Substitutions in a minibinder against bacterial lumazine synthase

The target was bacterial 6,7-dimethyl-8-ribityllumazine synthase: MNCKEYSGQLDAKGLRFGIVVSRHNDLFTGQLLKGALDCLARHGADEKDVAIVWVPGAYEQPLALKKLAQVGKCHALIALGAVIQGATSHAGLINAQVARALTQISLDSGIPVVDGIVAAENLDQAIERCGSKAGNQGWNAAQTAIEMASLMQILK

The starting design was a 77-residue minibinder: MEVLRRSGVLVPLEQKREGNKEYALIPYADRDYYYLYLFIGEDDSYEAKFIKLAKVPKSKEEEAERLAEEFKKKFFG

Folding the sequences together gives this model.
Amino acid sequence: MNCKEYSGQLDAKGLRFGIVVSRHNDLFTGQLLKGALDCLARHGADEKDVAIVWVPGAYEQPLALKKLAQVGKCHALIALGAVIQGATSHAGLINAQVARALTQISLDSGIPVVDGIVAAENLDQAIERCGSKAGNQGWNAAQTAIEMASLMQILK
Amino acid sequence: MEVLRRSGVLVPLEQKREGNKEYALIPYADRDYYYLYLFIGEDDSYEAKFIKLAKVPKSKEEEAERLAEEFKKKFFG
């Protein structure tokens, strides 16, 4: 069967992005931000079209993202954070609650919201995902945001 | 050091910037060991280096504290 197919393009020219970055573990989240900004720039985003909002931690991500979505100026939103499982931490619960909220914000607003929050079982996993051996999850999140923003313009 | 026991929260023992590079001395602990890492980030790169400086059994907490002080002095003065 030959169906009509739609795909977003990896072209960020003229697109606007909002990035909400957690300050918790900011050595890692700063690397995630550098990755996201590198990806956006390499795909043609203009720095004047990218807004960066810092929040204390992962629990504060949804409210900031909801506010950015309500303003309605962004074609996609990106959440960047690093939550590392400790002996007594509830990293899994935190990440699940935040991911649910991000999905709801995206569905309610019609704006793609990309979850670039690293959920790590230990320090080595966080290192691998935040700009070391396994690449940069912030870069990957920005790539997804570009593709989704492009796709939403196609499906108008 | 109480910071050496906090899992899931990374608070540098020392941090400095020299030119376009950022350096941080990062303590970490799992169930069995204390660790110490040197973080090196660059302004023009999204790639960073994490150098494991020490891995010390938790039975030797005083040694871990001594090593942390030695590396603070060596890299951060």
């Amino acid at each position: 069967m030959n169906c009509k197919e739609y795909s977003g393009q990896l072209d960020a020219k003229g697109l606007r992005f909002g990035i909400v970055v957690s300050r918790h573990n900011d050595l890692f989240t700063g690397q995630l931000l550098k990755g996201a900004l590198d990806c956006l720039a390499r795909h043609g985003a203009d720095e004047k079209d990218v807004a960066i909002v810092w929040v204390p931690g992962a629990y504060e991500q949804p409210l900031a993202l909801k506010k950015l979505a309500q303003v309605g100026k962004c074609h996609a939103l990106i959440a960047l954070g690093a939550v590392i499982q400790g002996a007594t931490s509830h990293a899994g619960l935190i990440n699940a609650q935040v991911a649910r909220a991000l999905t709801q914000i995206s569905l309610d607003s019609g704006i793609p919201v990309v979850d670039g929050i690293v959920a790590a079982e230990n320090l080595d996993q966080a290192i691998e995902r935040c700009g070391s051996k396994a690449g940069n999850q912030g870069w990957n999140a920005a790539q997804t945001a570009i593709e989704m923003a492009s796709l939403m313009q196609i499906l108008k | 050091m109480e910071v050496l026991r906090r899992s899931g929260v990374l608070v540098p023992l020392e941090q400095k910037r020299e030119g376009n590079k950022e350096y941080a001395l990062i303590p970490y602990a799992d169930r069995d060991y204390y660790y110490l890492y040197l973080f090196i980030g660059e302004d023009d790169s999204y790639e960073a280096k994490f150098i494991k400086l020490a891995k010390v059994p938790k039975s030797k907490e005083e040694e871990a504290e001594r090593l942390a002080e030695e590396f603070k002095k060596k890299f951060f003065g």

Nothing here was measured; every structure and every outcome is a computed prediction.

The site combined exposed hydrophobic side chains, mostly on helices, with neighbouring loops. From the binder's strands, I26 and F39 met target L27, Y28 and Y37 met target L123, and F50 lay against target F28 and I127. Binder Y37 also hydrogen-bonded to target D124. Binder G8 and L10 formed backbone hydrogen bonds to target N25, while binder Y46 rested among target K34, G35, D38, N136 and W139. Each candidate was made from the incumbent, the best design up to that point, and compared with it.

The first candidate combined L10->I, P12->Q, Y37->T and F39->I, and recognition of the target was predicted to deteriorate. Binder L10 had touched target F28, I84 and L123, and the two aromatic rings had covered target L27, Q31, L123 and I127, while binder P12 was marginal. The variant could not be placed reliably on the target. Lost aromatic surface was a plausible cause, but no substitution could be singled out.

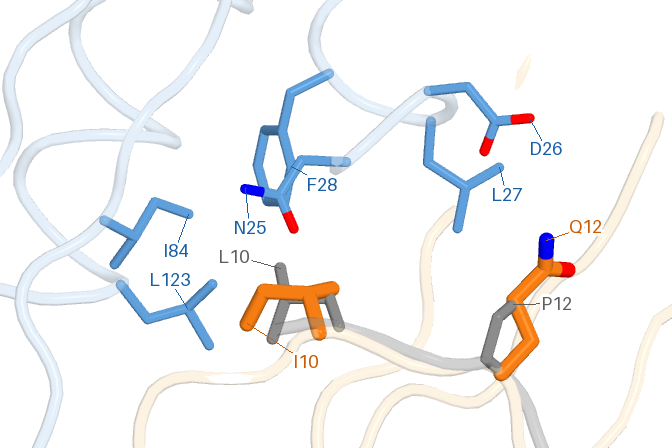
L10->I and P12->Q near target N25, L27, F28, I84 and L123, with old side chains gray, new ones orange and target residues blue. Here and below, any dashes link polar atoms that lie close in one sampled model; a bond that most other predictions lack is treated as absent in the text.

The I26->T variant was modelled as about as good a binder as the incumbent and was not kept. Threonine still rested against target L27, although binder L10 lost contact with target I84. Like isoleucine, threonine is branched and carries a methyl group, which may have sufficed here.

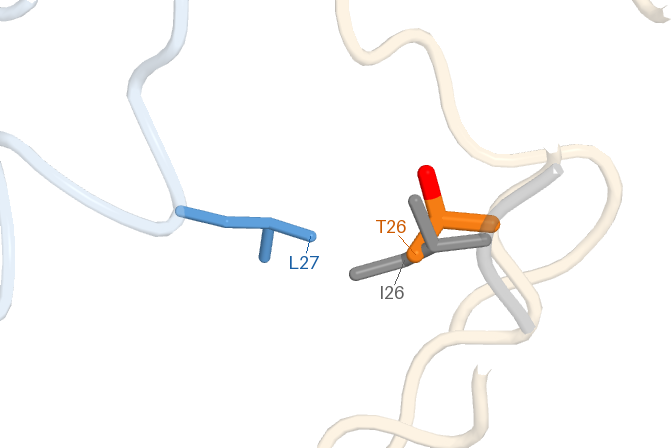
I26->T beside target L27.

Under D43->Y and A48->L, predicted binding was worse. Binder D43 had only grazed target K34, whereas A48, also in a loop, had sat against target Q31 and shared a backbone hydrogen bond with target G131. No dependable arrangement of the new complex emerged. Leucine may have been too large where the backbones came so close, though the tyrosine could also have contributed.

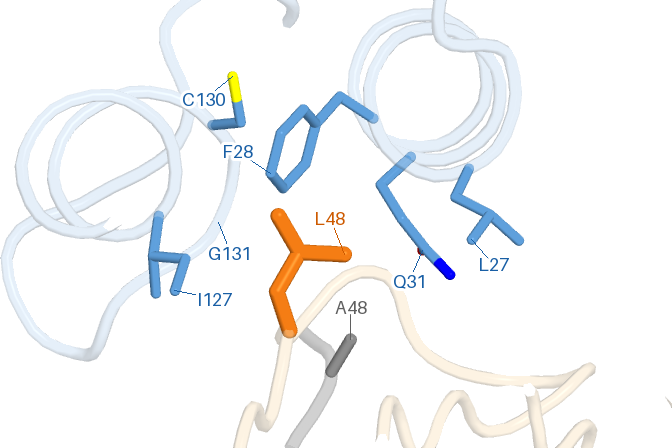
A48->L among target L27, F28, Q31, I127, C130 and G131.

With P12->A and Y28->S, recognition was expected to deteriorate sharply. Binder P12 had been at the fringe of target L27, while Y28, on the second strand, had leaned on target L123. The variant's position on the target was uncertain, so its contacts could not be read. Replacing a ring with a small polar group beside that leucine seemed the likelier source of the loss.

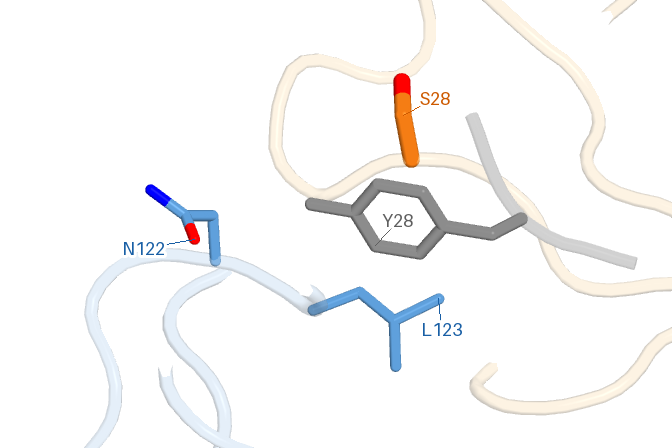
Y28->S near target N122 and L123, with the variant laid onto the earlier design's pose.

The candidate carrying A24->G and Y37->R was predicted to bind about as well as the incumbent, which stayed in place. Binder position 24 remained in faint contact with target L27. Arginine exchanged the tyrosine's packing against target L123 and I127, and its hydrogen bond to target D124, for a salt bridge with that aspartate. Binder Y46 also lost its backbone hydrogen bond to target N136. The charge pair may have offset these losses.

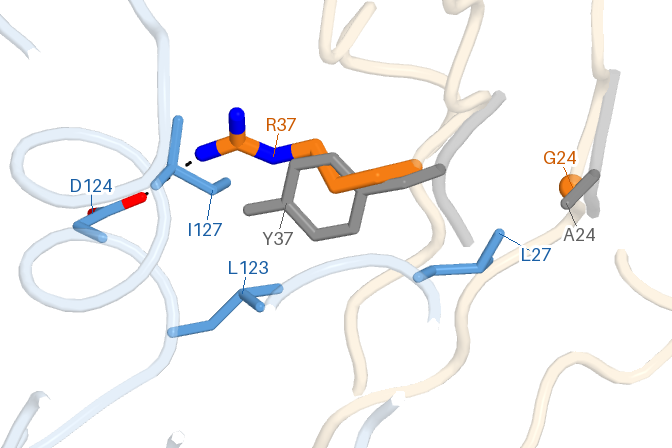
Y37->R and A24->G with target L27, L123, D124 and I127.

Under F50->W, computed binding was better, and this candidate became the incumbent. On the fourth strand, tryptophan met target F28 and I127 just as phenylalanine had, and binder Y28 gained contact with target N122. Since the substitution came alone, the gain belonged to it. The larger ring probably covered the same hydrophobic patch more fully.

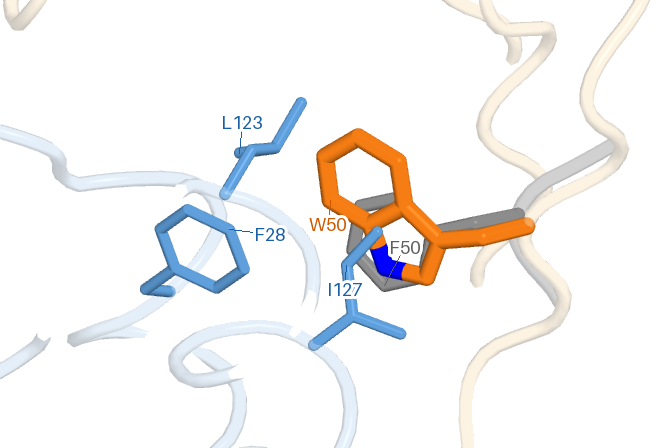
F50->W beside target F28, L123 and I127.

With S7->D and L10->A, recognition was predicted to improve, and both were carried forward. Alanine gave up the leucine's packing against target F28, I84 and L123, but restored a backbone hydrogen bond to target N25 that the incumbent had lacked. Binder position 7 touched only lightly, shifting from target G86 and A87 to H24, T88 and S89. A smaller residue may have let the binder loop settle differently, but the contacts did not clearly explain the gain.

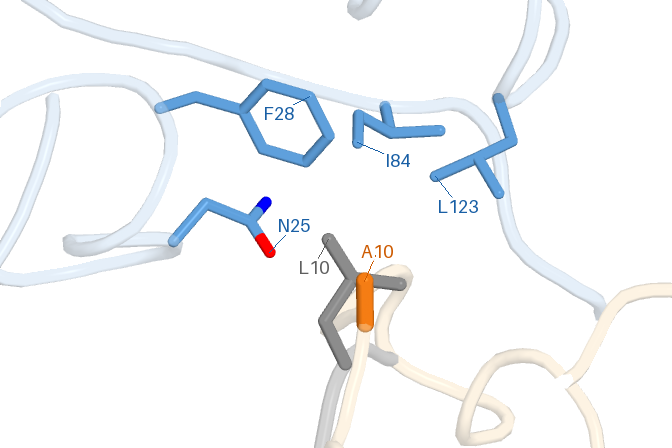
L10->A with target N25, F28, I84 and L123.

The variant with A24->V, P27->G, Y28->F and R31->K was a better predicted binder than the incumbent and replaced it. Binder F28 kept the tyrosine's contact with target L123 and reached target I84 in place of N122. Binder K31 met target A87, where arginine had made no lasting contact. Binder position 24 stayed marginal, and position 27 stayed off the interface. Elsewhere, binder D7 settled against target G86 and A87 and hydrogen-bonded to the A87 backbone, while binder V9 slipped from target H24. Closer engagement of the target loop around A87 probably helped, though this comparison could not divide the credit.

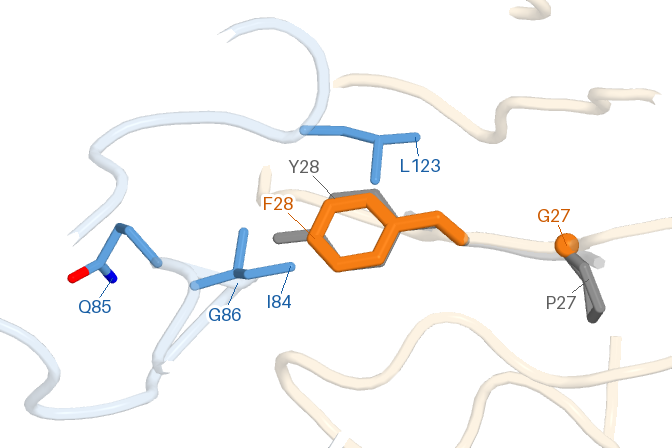
Y28->F and P27->G near target I84, Q85, G86 and L123, with the old binder laid onto the new pose.

Under D7->S and F28->Y, modelled binding was far worse. In the incumbent, binder D7 lay along target G86, A87 and T88, hydrogen-bonding to the backbone of A87, T88 and S89 and to the T88 side chain. Serine retained only the contacts with A87. Tyrosine preserved the packing against target I84 and L123 and added a hydrogen bond to the target Q85 backbone. The shrunken network at position 7 suggested one cause, without clearing the tyrosine.

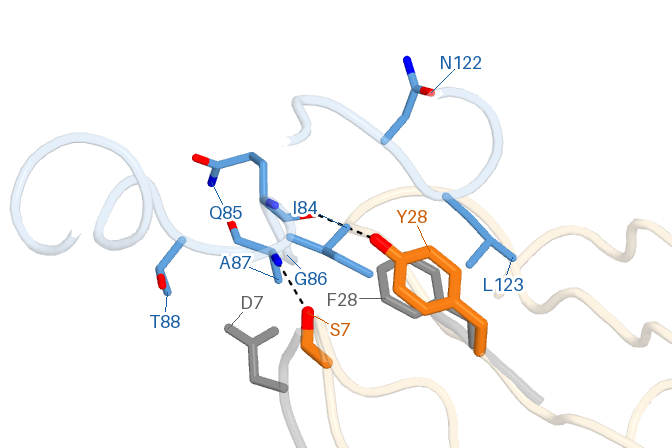
D7->S and F28->Y with target I84 through T88, N122 and L123.

With F28->D and Y37->V, recognition was computed to deteriorate greatly. Aspartate lost target I84 and hardly reached L123. Valine only brushed target L123 and I127 and could not hydrogen-bond to D124. Binder Y46 also lost its backbone bond to target N136. A new salt bridge from binder K52 to target D124, and renewed contact between binder V9 and target H24, apparently could not compensate for uncovering the hydrophobic patch.

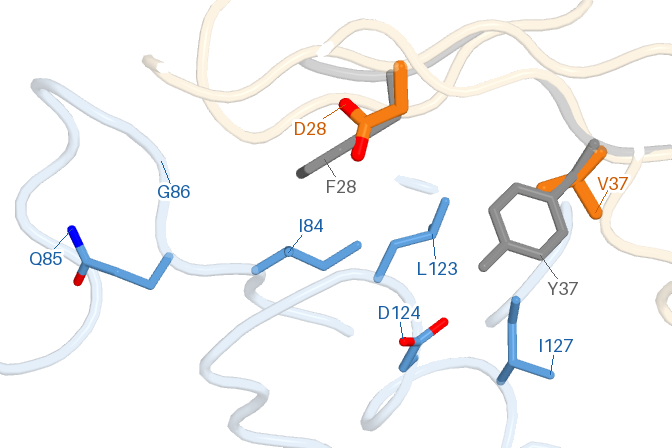
F28->D and Y37->V near target I84, L123, D124 and I127.

The F28->Y and D30->T candidate was predicted to be a far worse binder than the incumbent. Tyrosine again met target I84 and L123 and bonded to the Q85 backbone. In the adjoining binder loop, D30 had skimmed target G86 and A87, and threonine skimmed only A87. Binder E47 gained contact with target G131. These small changes did not explain so large a decline.

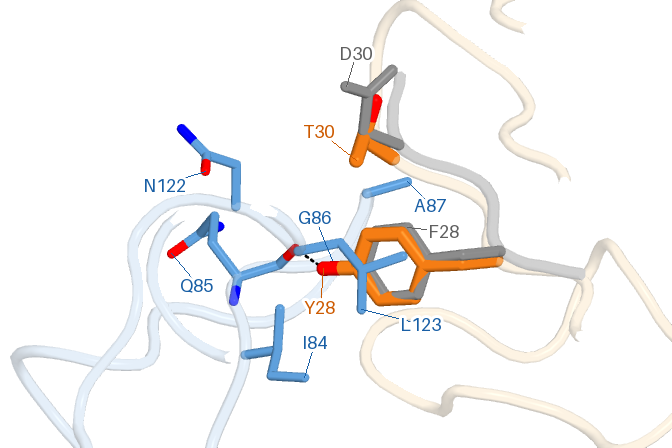
F28->Y and D30->T with target I84 through A87, N122 and L123.

Under V9->I, predicted binding was essentially unaffected, and valine was retained. Binder V9 had lain just within reach of target H24 and N25, and the longer isoleucine made firmer contact with H24. That extra packing seemed to be worth little.

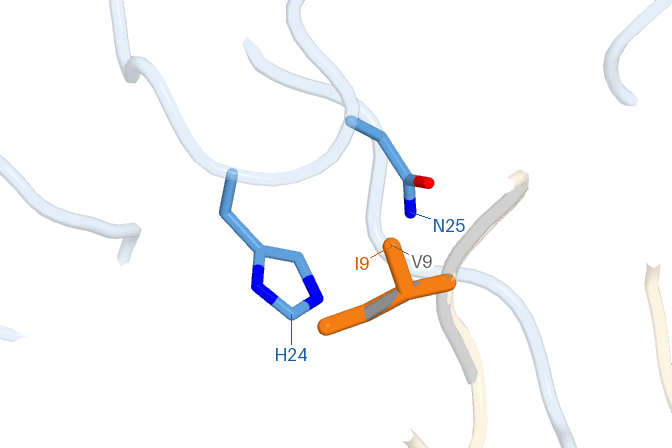
V9->I beside target H24 and N25.

With D7->L and E42->F, recognition was expected to deteriorate. Leucine stayed against target G86 and A87 but lost all the aspartate's hydrogen bonds to that loop. Binder position 42 kept its bond to target K34, which ran through backbone and survived the change of side chain. The visible damage therefore pointed to position 7, although removing an acid near a lysine might also have mattered.

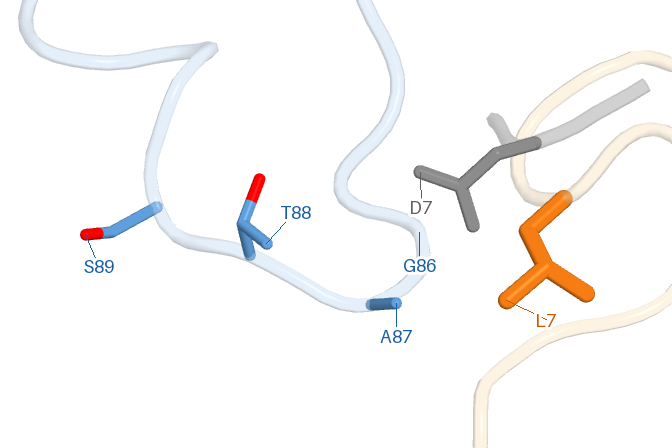
D7->L with target G86, A87, T88 and S89.

The variant with F28->Y alone was a worse binder than the incumbent in the prediction. Its ring still contacted target I84 and L123, it added the hydrogen bond to the target Q85 backbone, and binder K52 formed a salt bridge with target D124. The comparison isolated a preference for phenylalanine despite those additions. A hydroxyl must shed water to enter an interface, and that cost, or a slight displacement of the ring, may have outweighed the new bond.

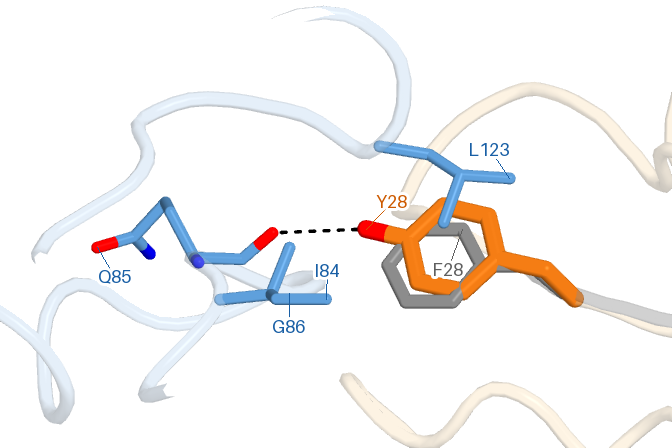
F28->Y beside target I84, Q85, G86 and L123.

Under F28->Y together with W50->F, computed binding was worse. Tyrosine made the same contacts as before. Binder W50 by now reached target L27 as well as target F28 and I127, and phenylalanine gave up L27. This agreed with the earlier preference for tryptophan, but the tyrosine alone had produced a similar outcome, so the cost at position 50 could not be separated.

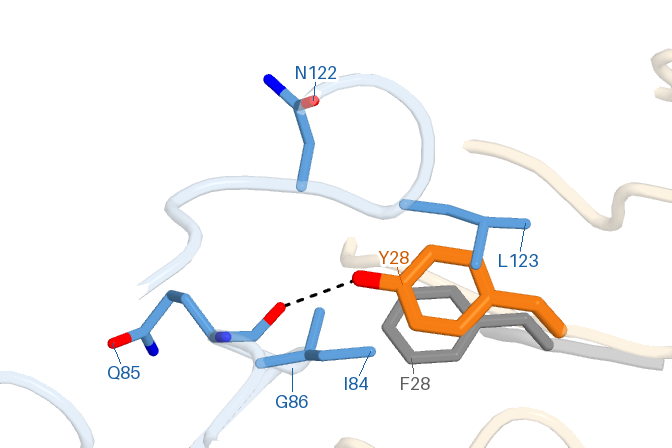
F28->Y among target I84, Q85, G86, N122 and L123.

With D7->Y alone, recognition was predicted to deteriorate. Like leucine, tyrosine lay against target G86 and A87 without the hydrogen bonds to A87, T88 and S89. Here the loss could be assigned to position 7. A compact carboxylate can accept hydrogen bonds from successive backbone amides, which probably made aspartate a better match for this loop than a large ring.

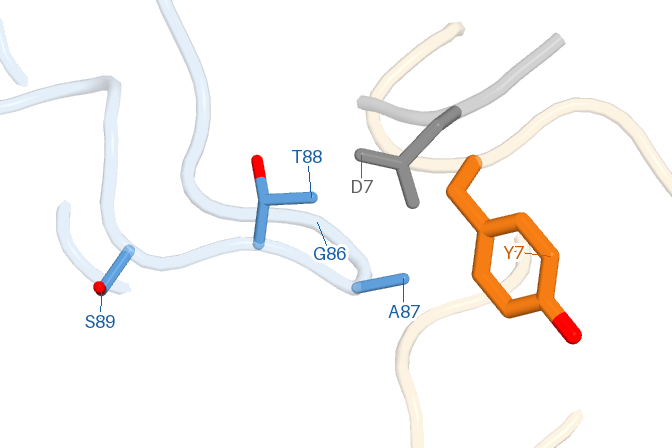
D7->Y beside target G86, A87, T88 and S89.

The candidate combining V9->D, P12->V, R17->K and E47->D was modelled as a far worse binder than the incumbent. Binder positions 12 and 17 had no persistent contact before or after, and 9 and 47 remained peripheral. Yet the unchanged binder D7 left target G86 and A87, losing its bond to the A87 backbone, and engaged target N25 instead. Binder R5 gained a salt bridge with target D26. A second acid so near D7 may have rearranged the binder loop, though V9->D was never tried alone.

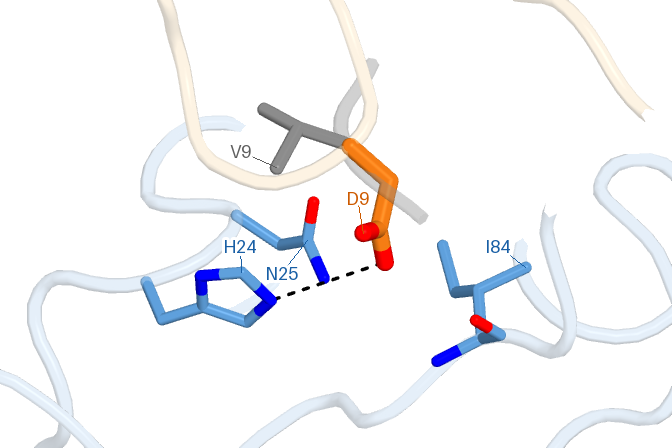
V9->D near target H24, N25 and I84.

Under D7->N, F39->D, S45->G and E47->H, predicted binding was far worse. Asparagine touched target G86 and A87 but reproduced none of the aspartate's hydrogen bonds, hinting that charge mattered as well as shape. Binder position 39 lost its hold on target L27 and Q31, position 47 lost its faint contacts, and position 45 stayed marginal. Binder E42 and Y46 both let go of target K34, and Y46 lost its bond to target N136, while binder P12 gained contact with target L27. With several regions disturbed, no one substitution could take the blame.

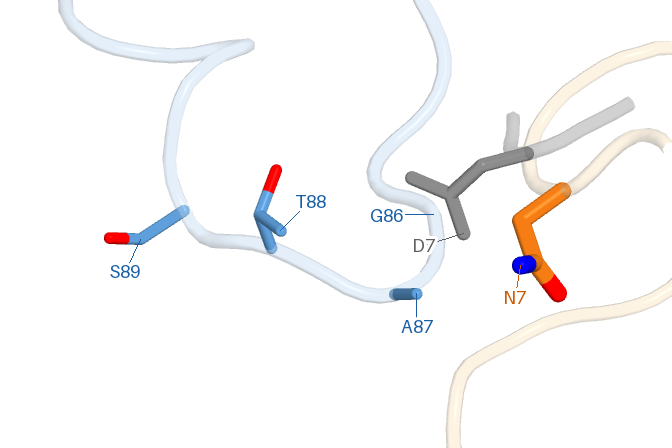
D7->N with target G86, A87, T88 and S89.

The best design overall carried S7->D, L10->A, A24->V, P27->G, Y28->F, R31->K and F50->W. Its interface was modelled with confidence, and its predicted binding was far better than that of the starting design.

Its sequence was: MEVLRRDGVAVPLEQKREGNKEYVLIGFADKDYYYLYLFIGEDDSYEAKWIKLAKVPKSKEEEAERLAEEFKKKFFG

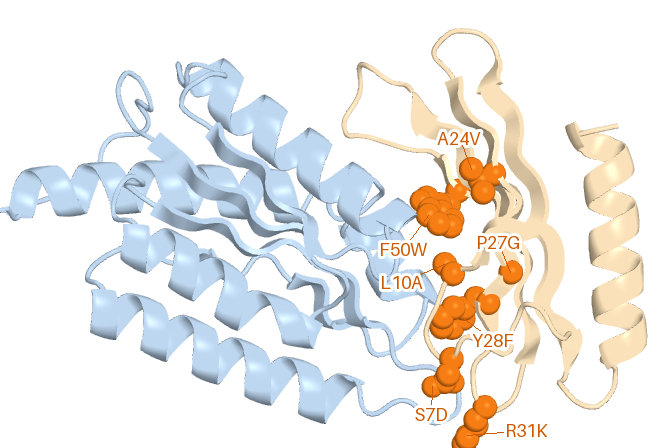
The whole final complex, with the target pale blue, the binder pale orange and side chains that differ from the start as orange spheres.

The predictions favored a binder that paired a polar grip on the target's G86 to S89 loop with aromatic cover for its hydrophobic surface. The clearest preferences, each backed by a single substitution, were aspartate at binder position 7 for the loop, phenylalanine over tyrosine at 28 for target I84 and L123, and tryptophan over phenylalanine at 50 for the patch at target F28 and I127. Binder Y37 and F39 completed that cover, although arginine at 37, paired with target D124, was tolerated alongside A24->G. Threonine at binder 26 and isoleucine at 9 were also tolerated.

The favored interface further held backbone hydrogen bonds from binder G8 and A10 to target N25, from binder E42 to target K34 and from binder A48 to target G131, with binder Y46 near target W139 and binder K31 on target A87. None of these binder positions was tested alone. The predictions argued against replacing binder D7 or adding a hydroxyl to binder F28. Less directly, because the changes came in groups, they disfavored small or acidic replacements for the rings at binder 28 and 39, a short side chain at 37, bulk at 48 and another acid at 9. An added hydrogen bond or salt bridge was not in itself a sign of better predicted binding.